Biochemist: The target is the Tyr recombinase domain of a XerD-like tyrosine recombinase from Streptococcus agalactiae serotype Ia: QETEKITLAQTKSQIMDLSNFYQDTDYPSGRLIALLILSLGLTPAEIANLKKADFDTTFNILSIEKSQMKRILKLPEDLLPFLLESLEEDGDLVFEHNGKPYSRQWFFNQLTDFLNEKNEQQLTAQLLREQFILKQKENGKTMTELSRLLGLKTPITLERYYR

The starting 79-residue minibinder is: GMTIQEQLDWLEENEEKYTVAELIPLYQEVYAAARRLHARAGGAEAAKLAANLRFLRWYIAELQLEVAEEEADERENGQ

Computed backbone of the complex, before any changes:
């Protein structure tokens, strides 16, 4: 009984094939938000405050600060086409309207519209970040290395993925 | 009084005045109010309230995760 429950829980936390995220979309802002979470493990709060200056497209890195802790993330090649289009627009923020960050409701709506288009209505920002976590674990990242990628001071919240 | 959307807009404009832990009950109060209104609403009003409820469920969960990560960090580094 207990073994069957553990197996079912592990089945729910499996890596998904989300390759259709890279196909044409009517919601390019929602796509970029989804890919920033899926490819880099960013939270919506971090994405809302992303500055274009935080990106170095010569070395394909993102430098981001959270609670006085700075982390450096490598930009995967398949993210670059969608990111570069955004970086070429005017403004200091990646996501900016009339000199101001977009609202959190705007971010939620963009992500939701994109996910609905791709028939992934059940996904959330947290589940997309979980997909990043699962992929990093599959690629051999230790719990400590992954905590650094996520900007966490302790890996304790990651323990459930490494059992 | 203020509509649900007006309350959400006010909270977003004033978030910097609160900690994340303080924001959670404020958004939960708006959620509870929106649920009560949705239960008796129809038509376009019900659709607007349903959209507000979807956003609130998501955002409260994000705030709760942020607090949980902050609390774990404090336990490990609370010296």

Where do they meet?

Structural biologist: Binder helix 1 meets target R104 and Q105, while helix 3 runs across target F108, P44 and Q126 to the loop bearing K153 and T154. All structures and binding outcomes here are computed predictions, not measurements.

Biochemist: Binder A72 and N77, on helix 3, graze target T154, I156 and T157, and K153, respectively. Rate A72M with N77E: helps, hurts, or neutral?

Structural biologist: Neutral, as predicted, so the start stays. M72 rests against target I156 and T157, and E77 forms a salt bridge with target K153, without evident benefit.

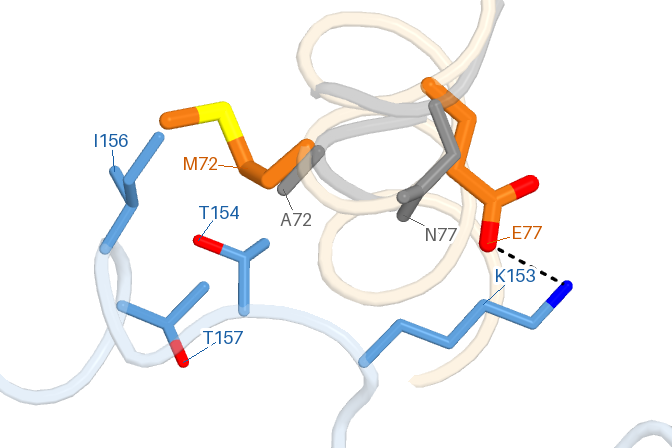
A72M and N77E near target K153, T154, I156 and T157, with old side chains gray, new ones orange and target residues blue. In every panel, a dashed line is a polar contact in that particular model; a bond that most other predictions lack is treated as absent in the text.

Biochemist: On helix 3, I60 has no lasting contact, D73 hydrogen-bonds to the target's K153 and T154 backbone, and E76 touches T154. Determine whether binding rises after I60K, D73Y and E76L.

Structural biologist: No, predicted binding falls slightly. Y73 and L76 still touch that loop, but aspartate's hydrogen bonds disappear, a possible cost.

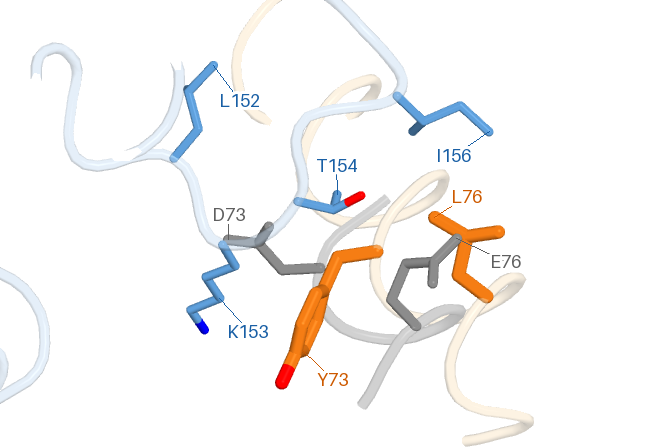
D73Y and E76L beside target L152, K153, T154 and I156.

Biochemist: Helix 2's R35 and H38 lie outside the interface. Give me a call on R35E and H38Y, plus D73E at the loop contact: keep, cut, or indifferent?

Structural biologist: Indifferent; modelled binding is flat. E73 touches target K153 without the backbone hydrogen bonds, so those seem dispensable.

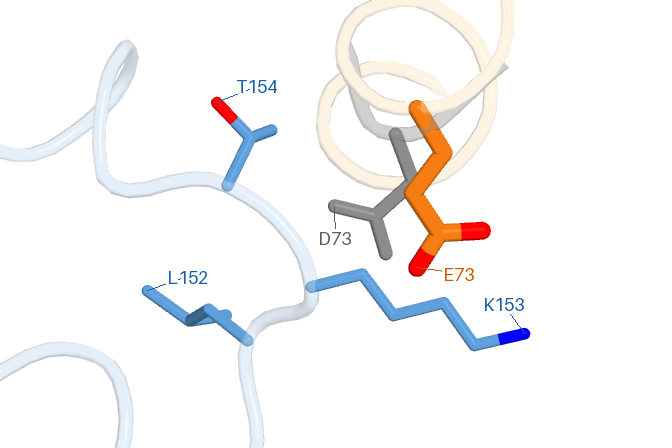
D73E beside target L152, K153 and T154.

Biochemist: On helix 3, W58 lies against target P44 and F108, and A61's backbone hydrogen-bonds to target Q126. Does combining W58S and A61V with A72S and D73E lose affinity?

Structural biologist: Yes, a little predicted affinity is lost. The binder shifts, with S58 against target F108 and T124, and V61 against target L8 and Q126. Binder Q5 and D9 release target Q105, but no single mutation can be blamed.

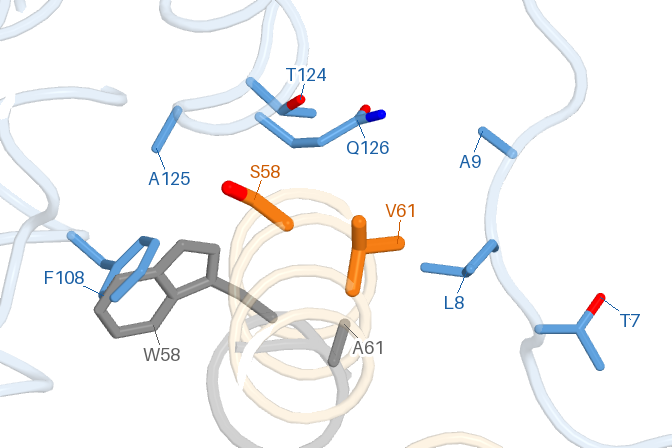
W58S and A61V near target L8, F108, T124 and Q126.

Biochemist: Helix 1's K17 makes no stable contact. What would you expect K17L, with D73F at the loop, to do to binding?

Structural biologist: Probably weaken it slightly, the predictions say. F73 touches target K153 but offers that lysine no negative charge, which may matter.

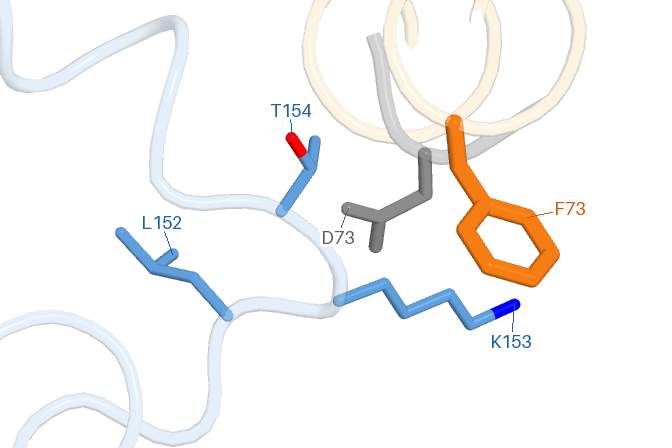
D73F beside target L152, K153 and T154.

Biochemist: A61P and D73E revisit the contacts with target Q126 and the loop. Tag this mutant: better, worse, or tie.

Structural biologist: A predicted tie, so the start remains the best design so far. P61 trades the bond to target Q126 for contact with target I6, and E73 pairs with target K153.

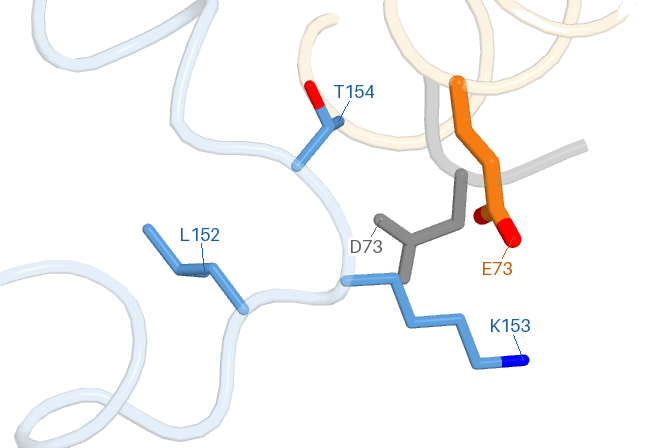
D73E near target L152, K153 and T154.

Biochemist: W58G removes the ring covering target P44 and F108, and N77S shortens a side chain grazing target K153. Helps, hurts, or neutral?

Structural biologist: Helps greatly in the prediction, and both carry forward. G58 only brushes target F108, S77 touches target K153, and the binder resettles with E12 and E15 against target S103. Losing the bulky ring may permit this seating, though neither mutation is isolated and the mutant containing W58S brings no gain.

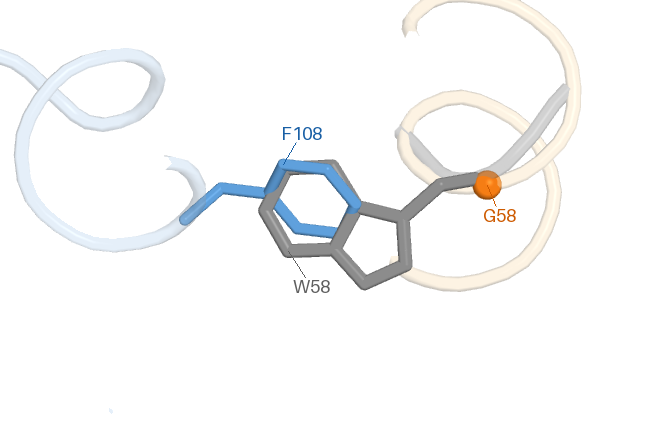
W58G near target F108, with the old binder overlaid on the new pose.

Biochemist: Helix 3's Y59 now contacts target R104, Q105 and F108, helix 2's V20 grazes R104, D73 holds the loop, and helix 1's E13 is free. Does binding rise after E13D, V20P, Y59R and D73F?

Structural biologist: No, predicted binding falls sharply, and the pose moves. R59 puts positive charge beside target R104, probably repelling it, and proline may disturb helix 2.

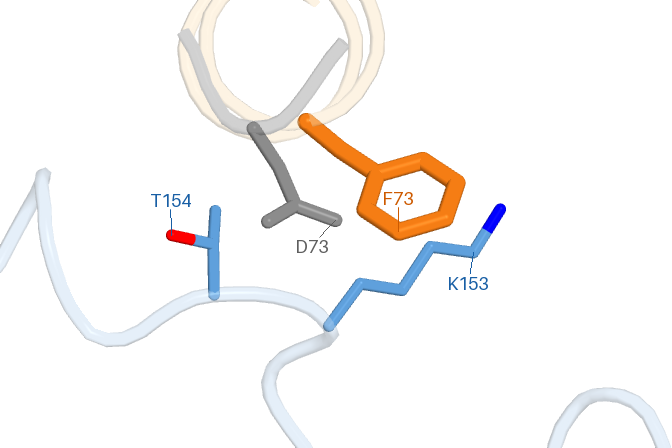
D73F near target K153 and T154, with the old binder overlaid on the new pose.

Biochemist: Binder E12 hydrogen-bonds to target S103, and helix 3's E62 skims target P44, F108 and A125. Your call on E12A and E62Y, with Y59F on the R104 patch?

Structural biologist: Indifferent; computed binding is flat, so none is kept. A12 loses the hydrogen bond, Y62 sits more fully against those three residues, and F59 retains tyrosine's partners. Gains and losses may cancel.

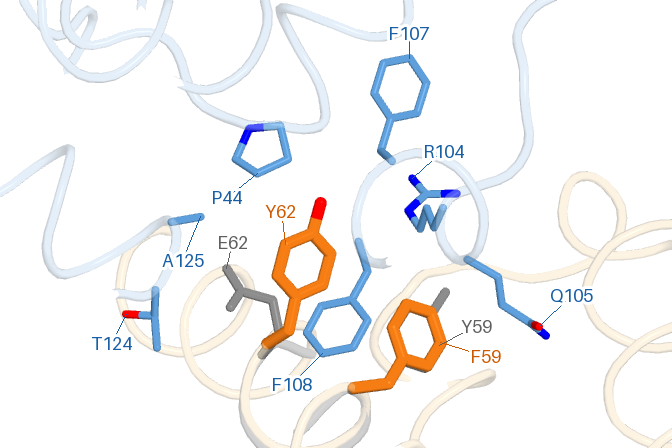
Y59F and E62Y among target P44, R104, Q105, F108 and A125.

Biochemist: Take E12A, Y59F and E62Y again, adding L65V where helix 3 touches target Q126. Does this mutant lose affinity?

Structural biologist: No, it gains slightly in predicted affinity, and all four carry forward. L65V is the only difference from the previous mutant, so it appears to tip the balance. V65 still touches target Q126, leaving the reason unclear.

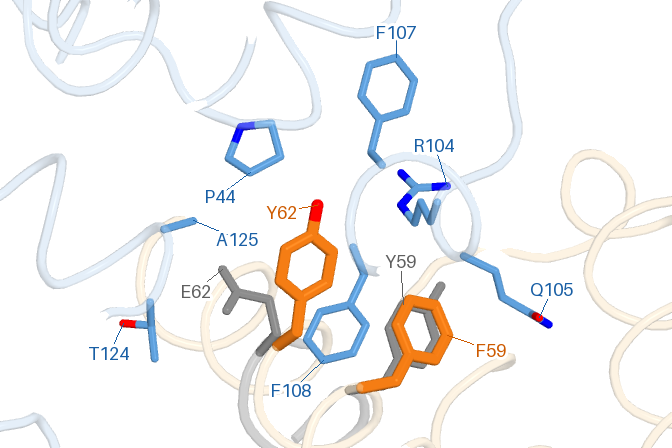
Y59F and E62Y near target P44, R104, Q105 and F108.

Biochemist: Binder A12 touches target Q105, while helix 3's A51 has no regular partner. What should A12E with A51N do to binding?

Structural biologist: Probably nothing, as modelled. E12 regains its hydrogen bond to target S103, which apparently adds little, and N51 stays unengaged.

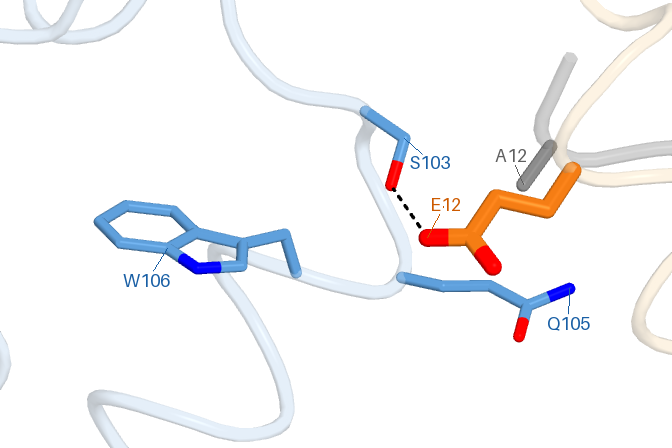
A12E beside target S103, Q105 and W106.

Biochemist: On helix 3, A61 and Q64 are now free, V65 touches target Q126, and E66 forms a salt bridge with target R104. Tag A61Y, Q64R, V65Y and E66W together.

Structural biologist: Worse, by prediction. Y61 hydrogen-bonds to target Q126, and Y65 and W66 both reach target P44. However, the salt bridge goes, and a shift brings binder D73 near the similarly charged target E46. These costs may outweigh the added packing.

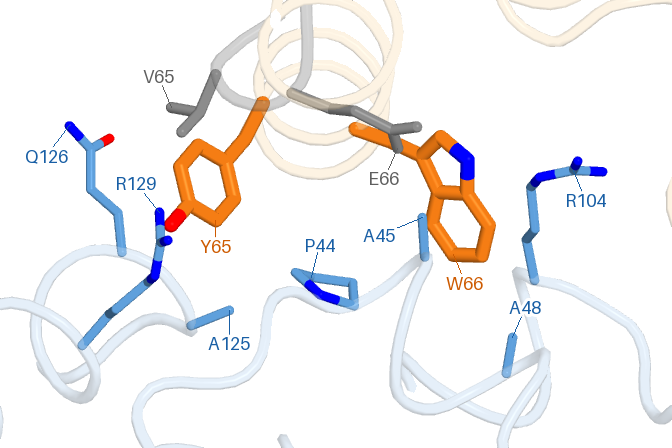
E66W and V65Y among target P44, A45, A48, R104, A125 and Q126.

Biochemist: Binder E15 grips target R104 through both backbone and charge, E66 also pairs with it, and helix 3's E74 pairs with target K153. Rate E15L, E66Q and E74F.

Structural biologist: Hurts badly in the prediction. The binder cannot be placed reliably, so its new contacts are unknown. Removing acidic partners for these basic residues is a plausible cause.

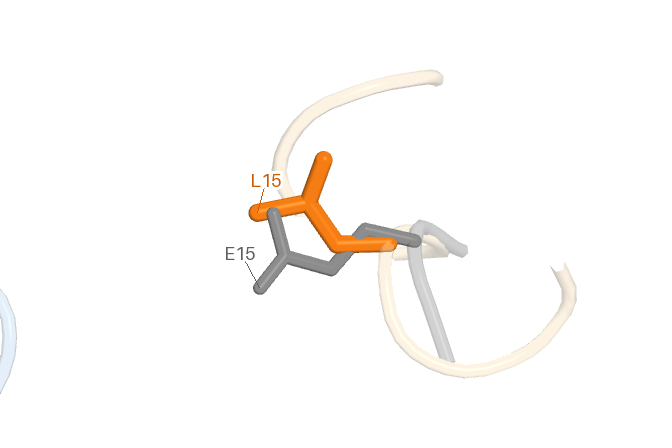
E15L, with the old binder overlaid on the new pose and no target residue close enough to draw.

Biochemist: Binder E13 and R35 lack stable contacts, and D73 bonds to the target loop's backbone. Determine whether binding rises after E13D, R35Q and D73E.

Structural biologist: No, predicted binding stays flat. E73 hydrogen-bonds to target S67 instead, suggesting this end of the helix can exchange partners cheaply.

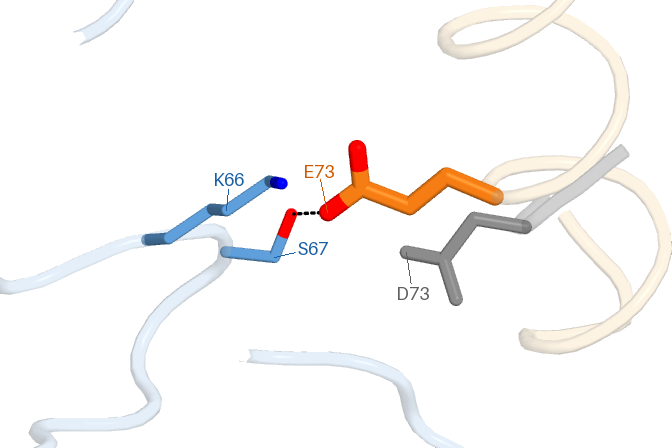
D73E near target K66 and S67, with the old binder overlaid on the new pose.

Biochemist: Binder V20 grazes target R104, helix 2's R40 is free, G58 brushes target F108, and F59 covers target R104, Q105 and F108. Keep or cut V20P, R40E, G58W and F59Y?

Structural biologist: Cut; modelled binding worsens greatly. W58 contacts target P44, F108, T124 and A125, but the binder shifts and Y59 retains only target R104. Tryptophan may obstruct the better seating, although V20P could also contribute.

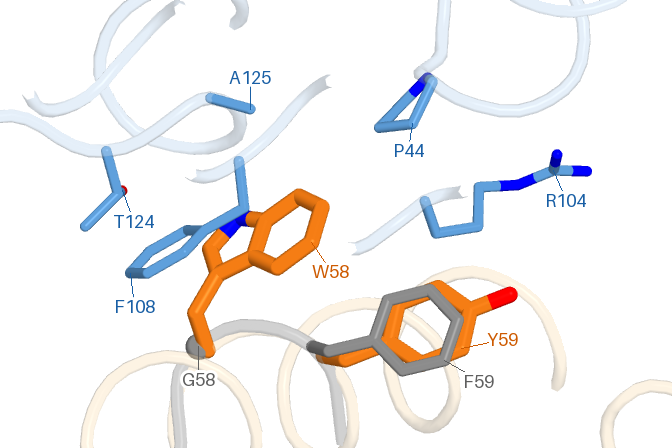
G58W and F59Y near target P44, R104 and F108, with the old binder overlaid on the new pose.

Biochemist: Helix 2's I24 and helix 3's R54 and A61 currently have no lasting contacts. Does the I24V, R54D, A61P mutant lose affinity?

Structural biologist: No, predicted affinity rises slightly, and all three carry forward. P61 meets target I6, while binder S77 replaces D73 in hydrogen-bonding to target K153. The nonpolar proline contact may help, but it also appears in an earlier tie.

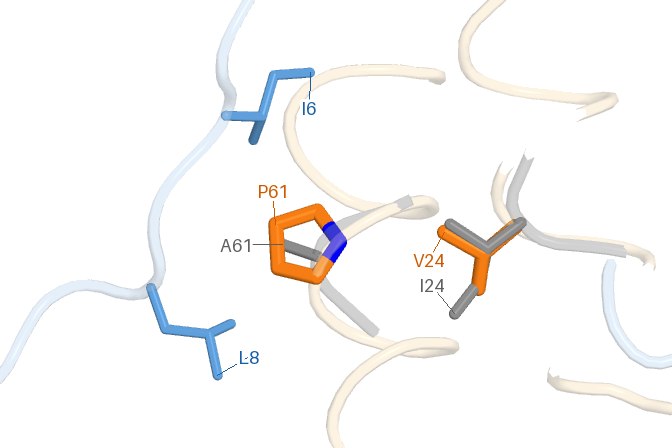
A61P and I24V near target I6 and L8.

Biochemist: In helix 1, L8's backbone hydrogen-bonds to target Q105. Binder G58, P61 and D73 lie by target F108, I6 and S67, respectively. What would you expect from L8I, G58R, P61A and D73E?

Structural biologist: Probably no change in predicted binding, so none is kept. I8 preserves the backbone bond, R58 leans on target F108, A61 loses target I6, and E73 engages target K66 and S67. Flexible arginine may fit where rigid tryptophan struggles.

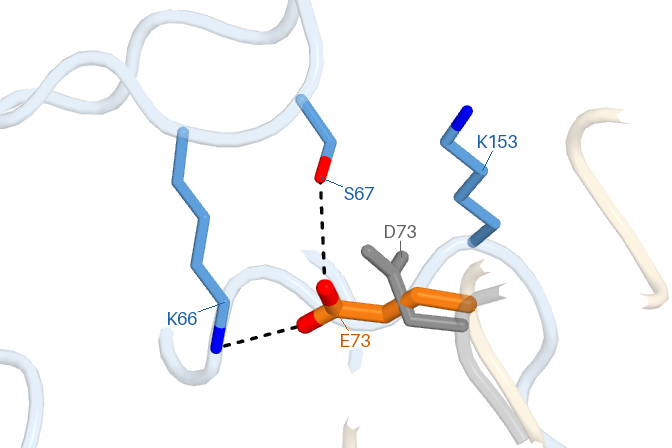
D73E near target K66, S67 and K153.

Biochemist: Which design ranks highest overall?

Structural biologist: The one carrying E12A, I24V, R54D, W58G, Y59F, A61P, E62Y, L65V and N77S, predicted to bind far better than the start: GMTIQEQLDWLAENEEKYTVAELVPLYQEVYAAARRLHARAGGAEAAKLAANLDFLRGFIPYLQVEVAEEEADERESGQ

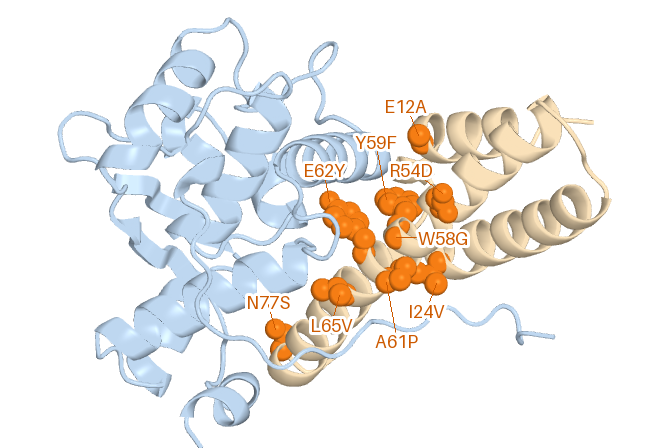
The final complex, with the target pale blue, the binder pale orange and side chains that differ from the start as orange spheres.

Biochemist: What does this target want from a binder?

Structural biologist: The predictions favor aromatic packing beside acidic partners. Binder F55, F59 and Y62 surround target F108, while binder E15 and E66 pair with target R104, and binder E69 with target R129. Binder Y27 and the L8 backbone hydrogen-bond to target Q105. Compact, nonpolar P61 and V65 meet target I6 and Q126.

At binder position 58 they favor glycine, with arginine apparently tolerated. Position 12 accepts alanine or glutamate, and 73 either acid. They disfavor mutants with tryptophan at 58, arginine at 59, proline at 20, aromatics at 73 or crowded into 65 and 66, or the acids facing target R104 removed. Because those mutations come in groups, each individual preference remains an inference.